On the Knr4/Smi1-like domain-containing protein from Hahella chejuensis, our binder covers a surface made of short helices, strands and several loops. Aromatic and aliphatic side chains lie there among a good many acidic ones. The binder is a helical miniprotein of 94 residues.

Target sequence: MAALRVMEKIDRLAQQYDAQRHVHLNSAPPPTPESVAKIEEHFGCALPKSHIRFCEKSAHYGDWLASIGPDFESPNHIININRLWREEVEENERIPPNLLIINVGYDEDLDCIDMETFDEATGEYLITYWAYDVPPEESDLSGSFFDYMAKQVRGW

Starting binder: KSRREVKKLMFEQNMEQLEKELKEASEEEREAVEEMIEEMEKVAEDGKLTKEEMIKKAQDILSENRNKISPKVRDLLGGIFKYMISAAVAKRKQ

Predicted complex (target, then binder):
Amino acid sequence: MAALRVMEKIDRLAQQYDAQRHVHLNSAPPPTPESVAKIEEHFGCALPKSHIRFCEKSAHYGDWLASIGPDFESPNHIININRLWREEVEENERIPPNLLIINVGYDEDLDCIDMETFDEATGEYLITYWAYDVPPEESDLSGSFFDYMAKQVRGW
Amino acid sequence: KSRREVKKLMFEQNMEQLEKELKEASEEEREAVEEMIEEMEKVAEDGKLTKEEMIKKAQDILSENRNKISPKVRDLLGGIFKYMISAAVAKRKQ
Repeated sequence: MAALRVMEKIDRLAQQYDAQRHVHLNSAPPPTPESVAKIEEHFGCALPKSHIRFCEKSAHYGDWLASIGPDFESPNHIININRLWREEVEENERIPPNLLIINVGYDEDLDCIDMETFDEATGEYLITYWAYDVPPEESDLSGSFFDYMAKQVRGW
Repeated sequence: KSRREVKKLMFEQNMEQLEKELKEASEEEREAVEEMIEEMEKVAEDGKLTKEEMIKKAQDILSENRNKISPKVRDLLGGIFKYMISAAVAKRKQ
């Protein structure tokens, strides 16, 4: 019963996010089955189902989240952002290989999926952040994409 | 590169793509973009504005010029303005 309601909660959260985000700078196109498949093939992991659903339902998700749409040429696309942080940083500042950056907001810290934490039953991952000065273990931010995104909508 | 240098690289990539888009743009669009960036530089350098106030002013700049710029140029400018705000906020924490 509660698990069957997760997508309804995501849809409501997307509506709340869009209403709250009337002041936004970026948009991103909605994901398509093709864009999601290419992203998942590129990284070798599934995106959280809640993440995909949120981006399908929010008109303004690109103001906070990296694009997961068909705009592969965009500097703000998830593939391009992760390439920069995996390939352009010095050895001691490189993102750990299990972390996948999902946001492009105004923060200096980067919020990430921990790809080693996939739960096949829910399709969710732990969401953490990566900061140069903070050990990765210390930064377990959220047990799911929903919990992570609810914090952003509420202003946490 | 350091973390801040990678954020600067993201900004530079938006600028490079913007320059490509502006090569084929009308003179009106190029002038509008130049003025928008100059206005946003003043917003970021003000020192007295909160992050939220800088975001609002950036939105106003984009909205006021939406009929002079293409949607792709608007989105690239949005990314550029986000970086400018992020850098201004980070500078204050120094």

Every structure and binding outcome here is computed, not measured. Each step mutates the binder and compares the result with the best design so far, called the reference.

In step 1, binder I55 in helix 3 rests against target Y106, and D75 in helix 4 makes a backbone hydrogen bond to target N26. Is binding better after I55T/D75S, or not?

Prediction: Not. It's worse. The variant cannot be placed reliably, so its contacts are unknown and neither mutation can be singled out.

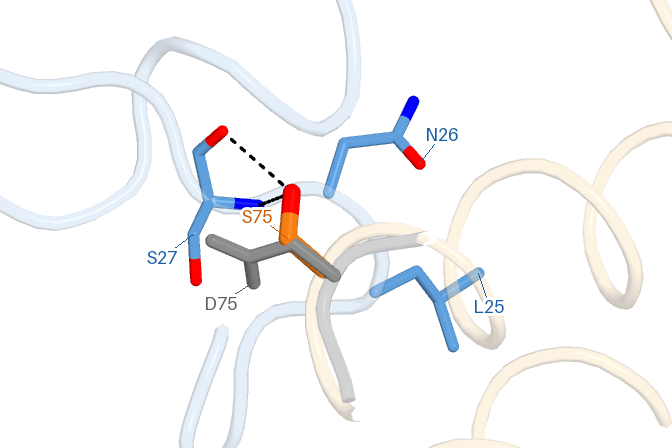
D75S near target L25, N26 and S27, with the old side chain gray, the new one orange and target residues blue. These views use one predicted model apiece and draw its polar contacts as dashes; the discussion ignores those that don't recur across predictions.

Step 2 turns to helix 1, where binder R3 lies against target W85 and W130, its backbone hydrogen bonded to target E93. How does R3H compare with the reference in affinity?

Prediction: It outperforms the reference and takes its place. Histidine keeps those contacts, adds target Y132 and hydrogen bonds to the backbone of E93. A compact polar ring probably suits this aromatic pocket with its polar rim.

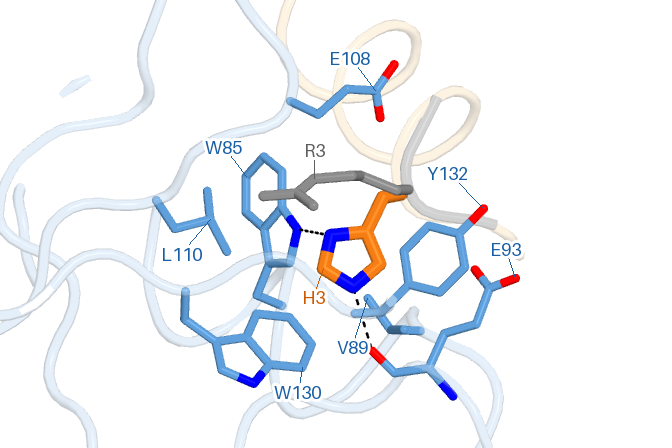
R3H among target W85, E93, W130 and Y132.

Step 3 replaces that histidine, with its aromatic neighbors and bonds to target E93. Will H3F let the binder engage the target more strongly?

Prediction: No, less strongly. Phenylalanine keeps the aromatic contacts and reaches target E108 and L110, but its side chain cannot hydrogen bond to E93. Ring packing alone seems insufficient.

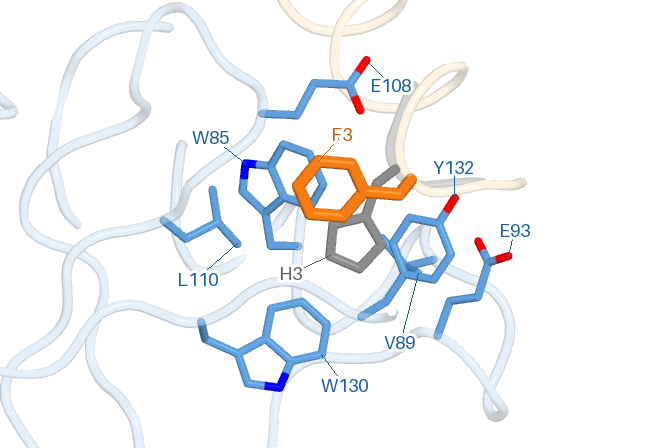
H3F among target W85, E93, L110, W130 and Y132.

In step 4, binder K1 pairs its backbone with target E88 and E90 and forms a salt bridge with E88. Binder V89, in helix 4, has no lasting contact. Verdict on K1N/V89N?

Prediction: Neutral, so the reference stays. Asparagine at position 1 still hydrogen bonds to the backbone of both glutamates, and position 89 remains unengaged. The salt bridge looks dispensable.

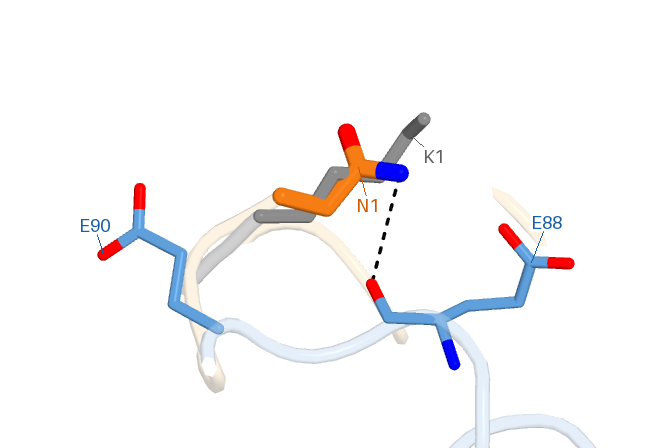
K1N beside target E88 and E90.

At step 5, binder S63 in helix 3 touches target V23. Binder D75 now hydrogen bonds to target S74 and N76, despite the like charge of target D71 nearby. Would S63V/D75T outcompete the reference?

Prediction: No, plausibly it would lose. Valine makes no lasting contact, and threonine only grazes target N26 and S27. Losing the aspartate's hydrogen bonds may be the cost, though the pairing leaves that open.

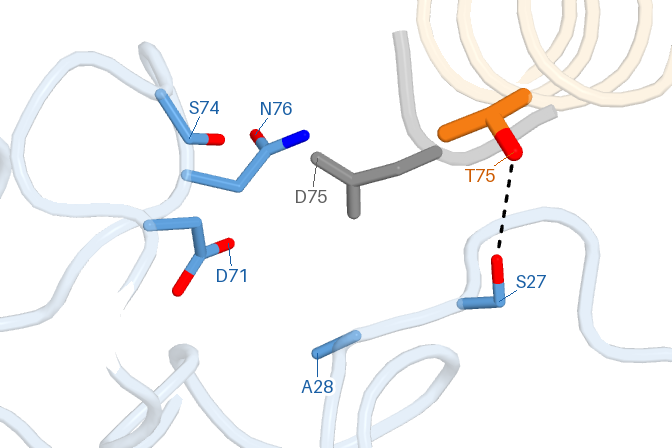
D75T near target S27, D71, S74 and N76.

Step 6 concerns binder R4 in helix 1, which has no steady partner in this reference. With R4Q, is binding tightened or loosened?

Prediction: Loosened, by the look of it. Glutamine brushes target E108, while binder M10 loses touch with target I81. The local contacts offer no clear explanation.

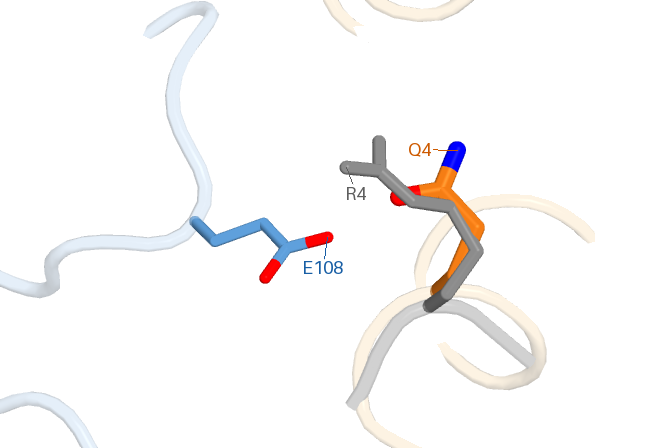
R4Q near target E108.

Step 7 reverses the charge of binder K1, the partner of target E88 and E90. Is binding better after K1D, or not?

Prediction: Not better; unchanged. Aspartate leaves both glutamates and just reaches target E93 and Y132. Binder S2 picks up a hydrogen bond to E93, suggesting that the chain's tip can rearrange at little cost.

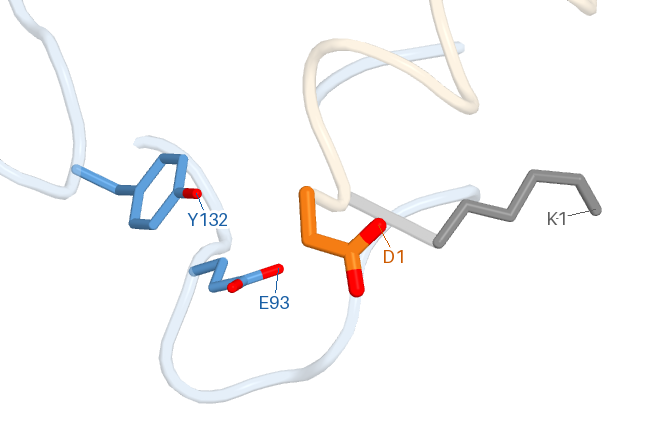
K1D near target E93 and Y132, with the old binder laid onto the new pose.

In step 8, binder H3 still sits among target W85, W130 and Y132, bonded to E93. How does the affinity of H3K compare with the reference?

Prediction: It falls short. Lysine keeps W85 and Y132 and bonds to the backbone of target E108, but gives up W130 and E93. A flexible cation apparently cannot match a ring that both packs and hydrogen bonds.

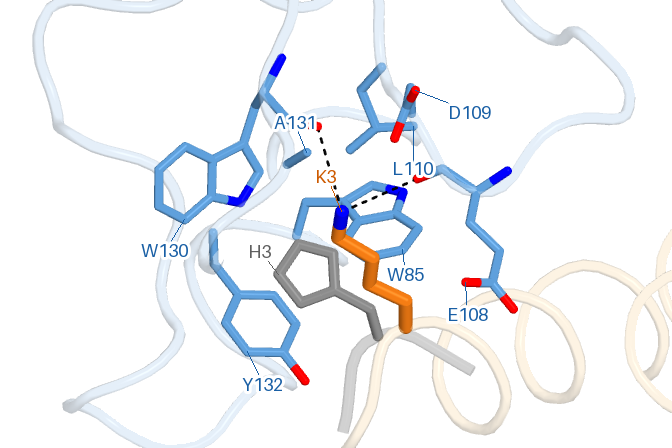
H3K among target W85, E108, W130 and Y132.

Step 9 changes the unpartnered binder R4 together with L9, which leans on target L84 and E88 from helix 1. Will R4L/L9F engage the target more strongly?

Prediction: No, far less strongly, and no dependable binding pose emerges. Phenylalanine may be too bulky against the target helix, but R4L could also contribute.

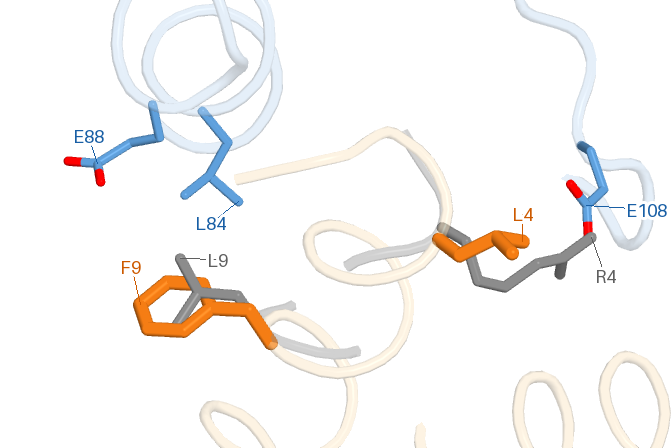
R4L/L9F near target L84, E88 and E108.

For step 10, binder V6 in helix 1 nestles among target L84, W85, E88 and V89, while P71 in helix 4 skims target N26 and S27. Verdict on V6H/P71Q?

Prediction: Strongly detrimental, with the binder's placement left uncertain. A larger, polar histidine plausibly fits poorly in valine's snug site, although the proline change is not tested separately.

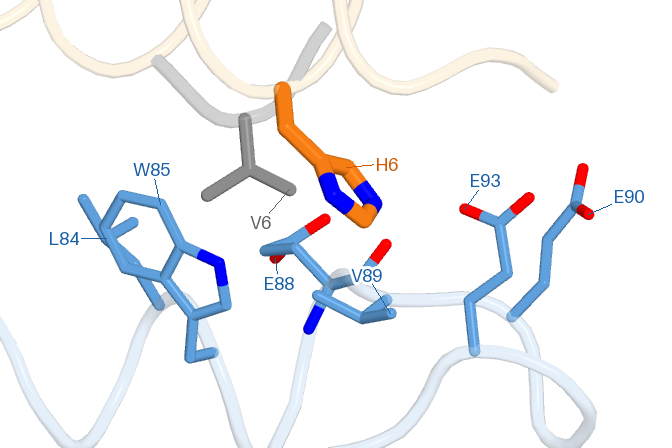
V6H among target L84, W85, E88 and V89, with the variant laid onto the earlier design's pose.

In step 11, binder K82 in helix 4 lies along target Y106 and hydrogen bonds to the backbone of target V104. Binder R4 still lacks a partner. Would R4G/K82P outcompete the reference?

Prediction: No, plausibly it would lose badly. No trustworthy pose is found. Proline cannot make lysine's bond, and both new residues tend to destabilize helices, so either could be responsible.

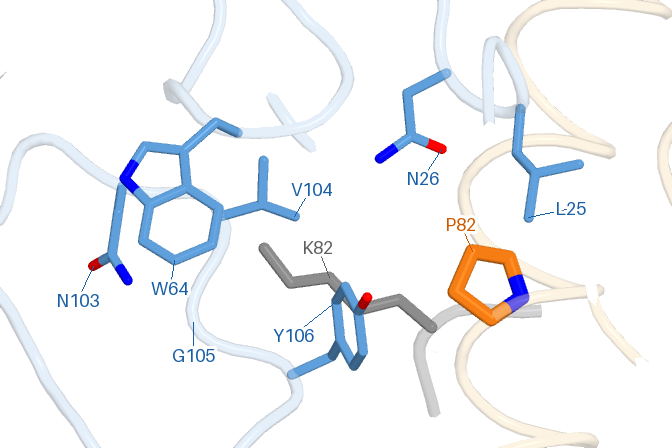
K82P near target N103, V104 and Y106.

Step 12 stays in helix 4, where binder L76 contacts target P75 and binder A90 has no steady contact. With L76N/A90Q, is binding tightened or loosened?

Prediction: Tightened considerably, by the look of it, and this becomes the reference. Asparagine only grazes P75, while glutamine reaches target E108. In helix 1, binder M10 gains contact with target N76, and binder Q13 bonds to target N80. The binder may be seating better overall, though neither mutation can claim the credit alone.

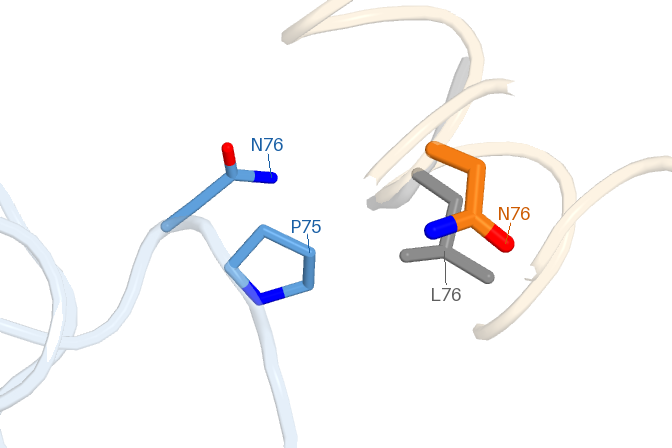
Binder mutation L76N beside target P75 and N76.

In step 13, binder R66 in helix 3 rests on target L25. Is binding better after R66K, or not?

Prediction: Not better; unchanged. Lysine keeps the charge but only brushes target V23, so the arginine's contact probably contributes little.

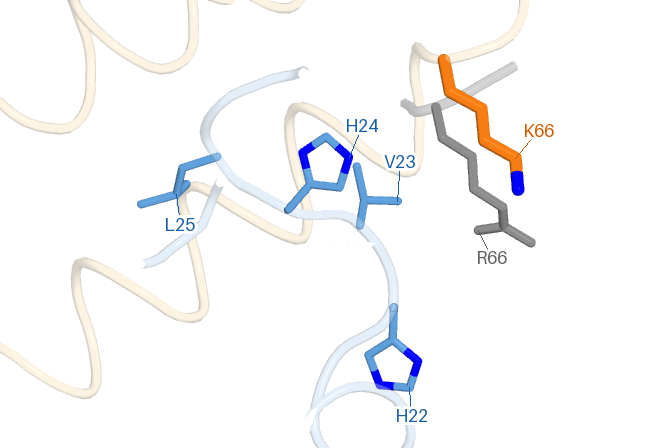
R66K near target V23, H24 and L25.

Step 14 pairs binder I69, a loop residue with no lasting contact, with K72, which lightly touches target S74 and P75 from helix 4. How does I69V/K72L compare with the reference in affinity?

Prediction: It falls far short. Neither new residue holds the target, and hydrogen bonds vanish between binder N14 and target N76 and between binder D75 and target S74. These positions may help align their neighbors.

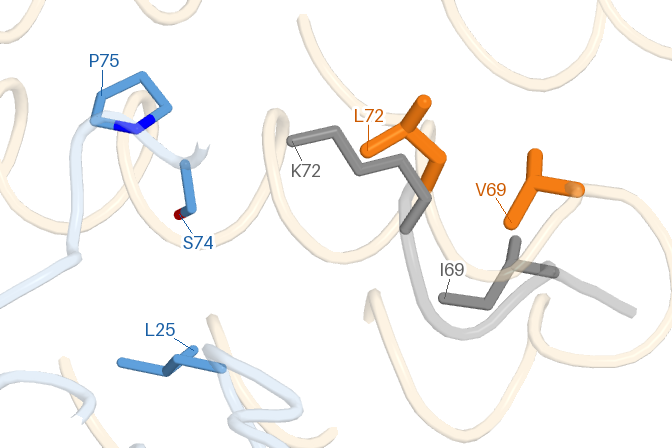
I69V/K72L near target L25, S74 and P75.

Step 15 returns to binder S63, against target V23. Will S63D let the binder engage the target more strongly?

Prediction: No, about as strongly. Aspartate keeps the same contact, and this spot seems to tolerate a small charged side chain.

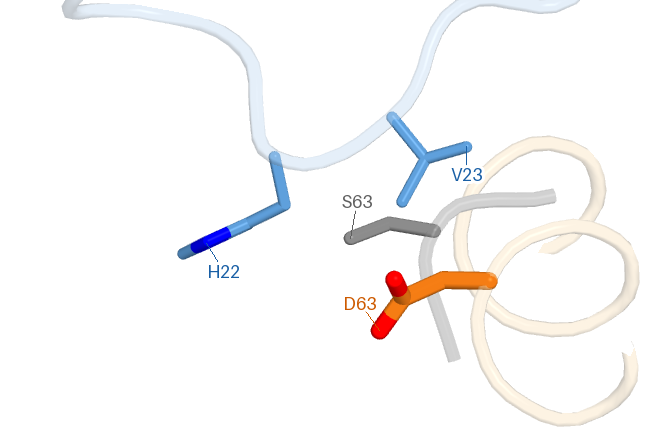
Binder mutation S63D beside target H22 and V23.

By step 16, binder R4 forms a salt bridge with target E108, and binder I55 touches target Y106 and W156. Verdict on R4M/I55A?

Prediction: Beneficial, and both mutations carry forward. Methionine has no steady contact, while alanine keeps both aromatic partners. Elsewhere, binder K93 bridges to E108, binder K56 meets W156, and binder K82 bonds to target N103. The smaller alanine may let helix 3 settle closer, but its effect is not isolated.

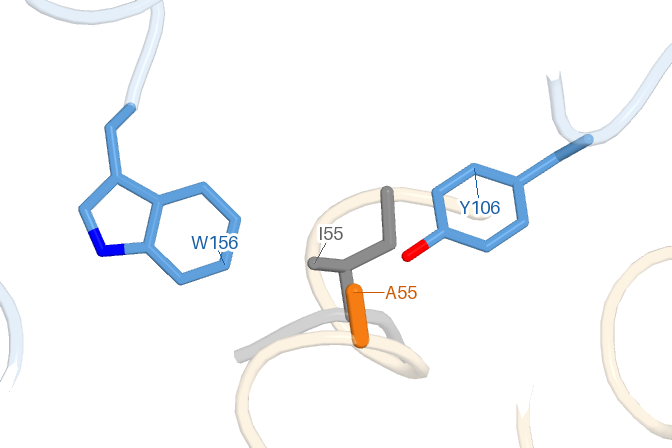
I55A beside target Y106 and W156.

In step 17, binder N14 in helix 1 touches target P75 and hydrogen bonds to target N76. Binder V89 skims target Y106 and D107. Would N14H/V89L outcompete the reference?

Prediction: No, plausibly it would lose by a wide margin. Histidine keeps P75 but drops the hydrogen bond, leucine remains a glancing contact, and binder A55 and K56 part from target W156. Either larger side chain might disturb the fit.

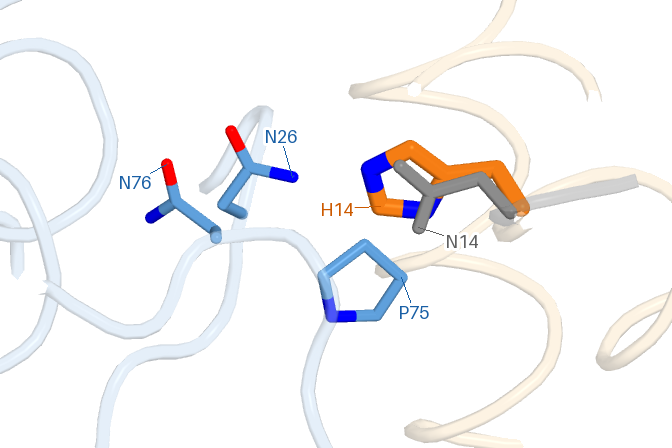
N14H near target N26, P75 and N76.

Step 18 takes binder K72, in light contact with target E73, S74 and P75. With K72G, is binding tightened or loosened?

Prediction: Loosened greatly, by the look of it. Glycine makes no lasting contact, and binder K51, K56 and K82 lose contacts with target Y106, W156 and N103, respectively. Such a faint local contact hardly explains so large a drop. Since K72L also appears in a losing variant, lysine's charge near this acidic loop may matter, and glycine may also weaken the helix.

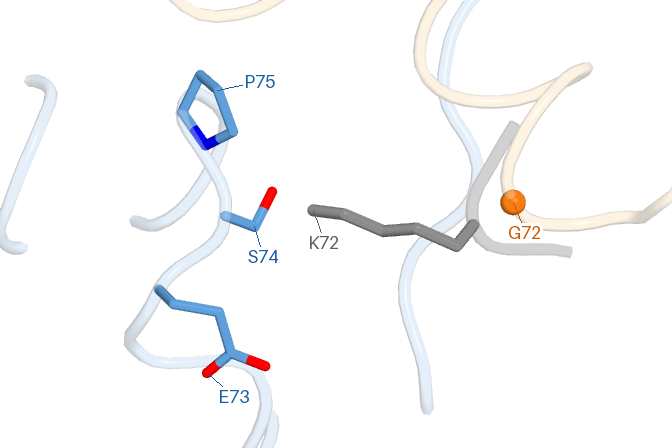
K72G near target E73, S74 and P75.

The best design is the one from step 16, carrying R3H, R4M, I55A, L76N and A90Q. It is predicted to bind far better than the start, with a confidently modelled interface.

Final binder: KSHMEVKKLMFEQNMEQLEKELKEASEEEREAVEEMIEEMEKVAEDGKLTKEEMAKKAQDILSENRNKISPKVRDNLGGIFKYMISAAVQKRKQ

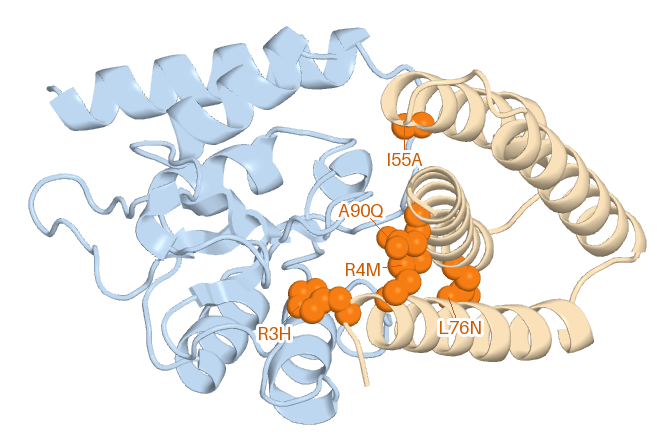
The final complex, with the target pale blue, the binder pale orange and side chains that differ from the start as orange spheres.

So what does this target want? Along binder helix 1, the predictions favor histidine at position 3, where it packs among target W85, W130 and Y132 and bonds to E93. Arginine, phenylalanine and lysine all do less well. The favored design lays aliphatic V6, L9 and M10 around target L84, then uses the amides of Q13 and N14 to bond to target N80 and N76.

On helices 3 and 4, the predictions favor surrounding target Y106 with binder A55, K82, I85 and S86, while binder K51 and K93 meet target D107 and E108. They also favor keeping lysine at binder position 72 and, less certainly, aspartate at 75. The L76N/A90Q and R4M/I55A gains are supported only as pairs.

Binder positions 1, 63 and 66 look tolerant of some change. The clearest things to avoid are glycine at 72 and glutamine in place of R4. Paired mutations also caution against larger side chains at binder positions 6, 9 and 14, and proline at 82.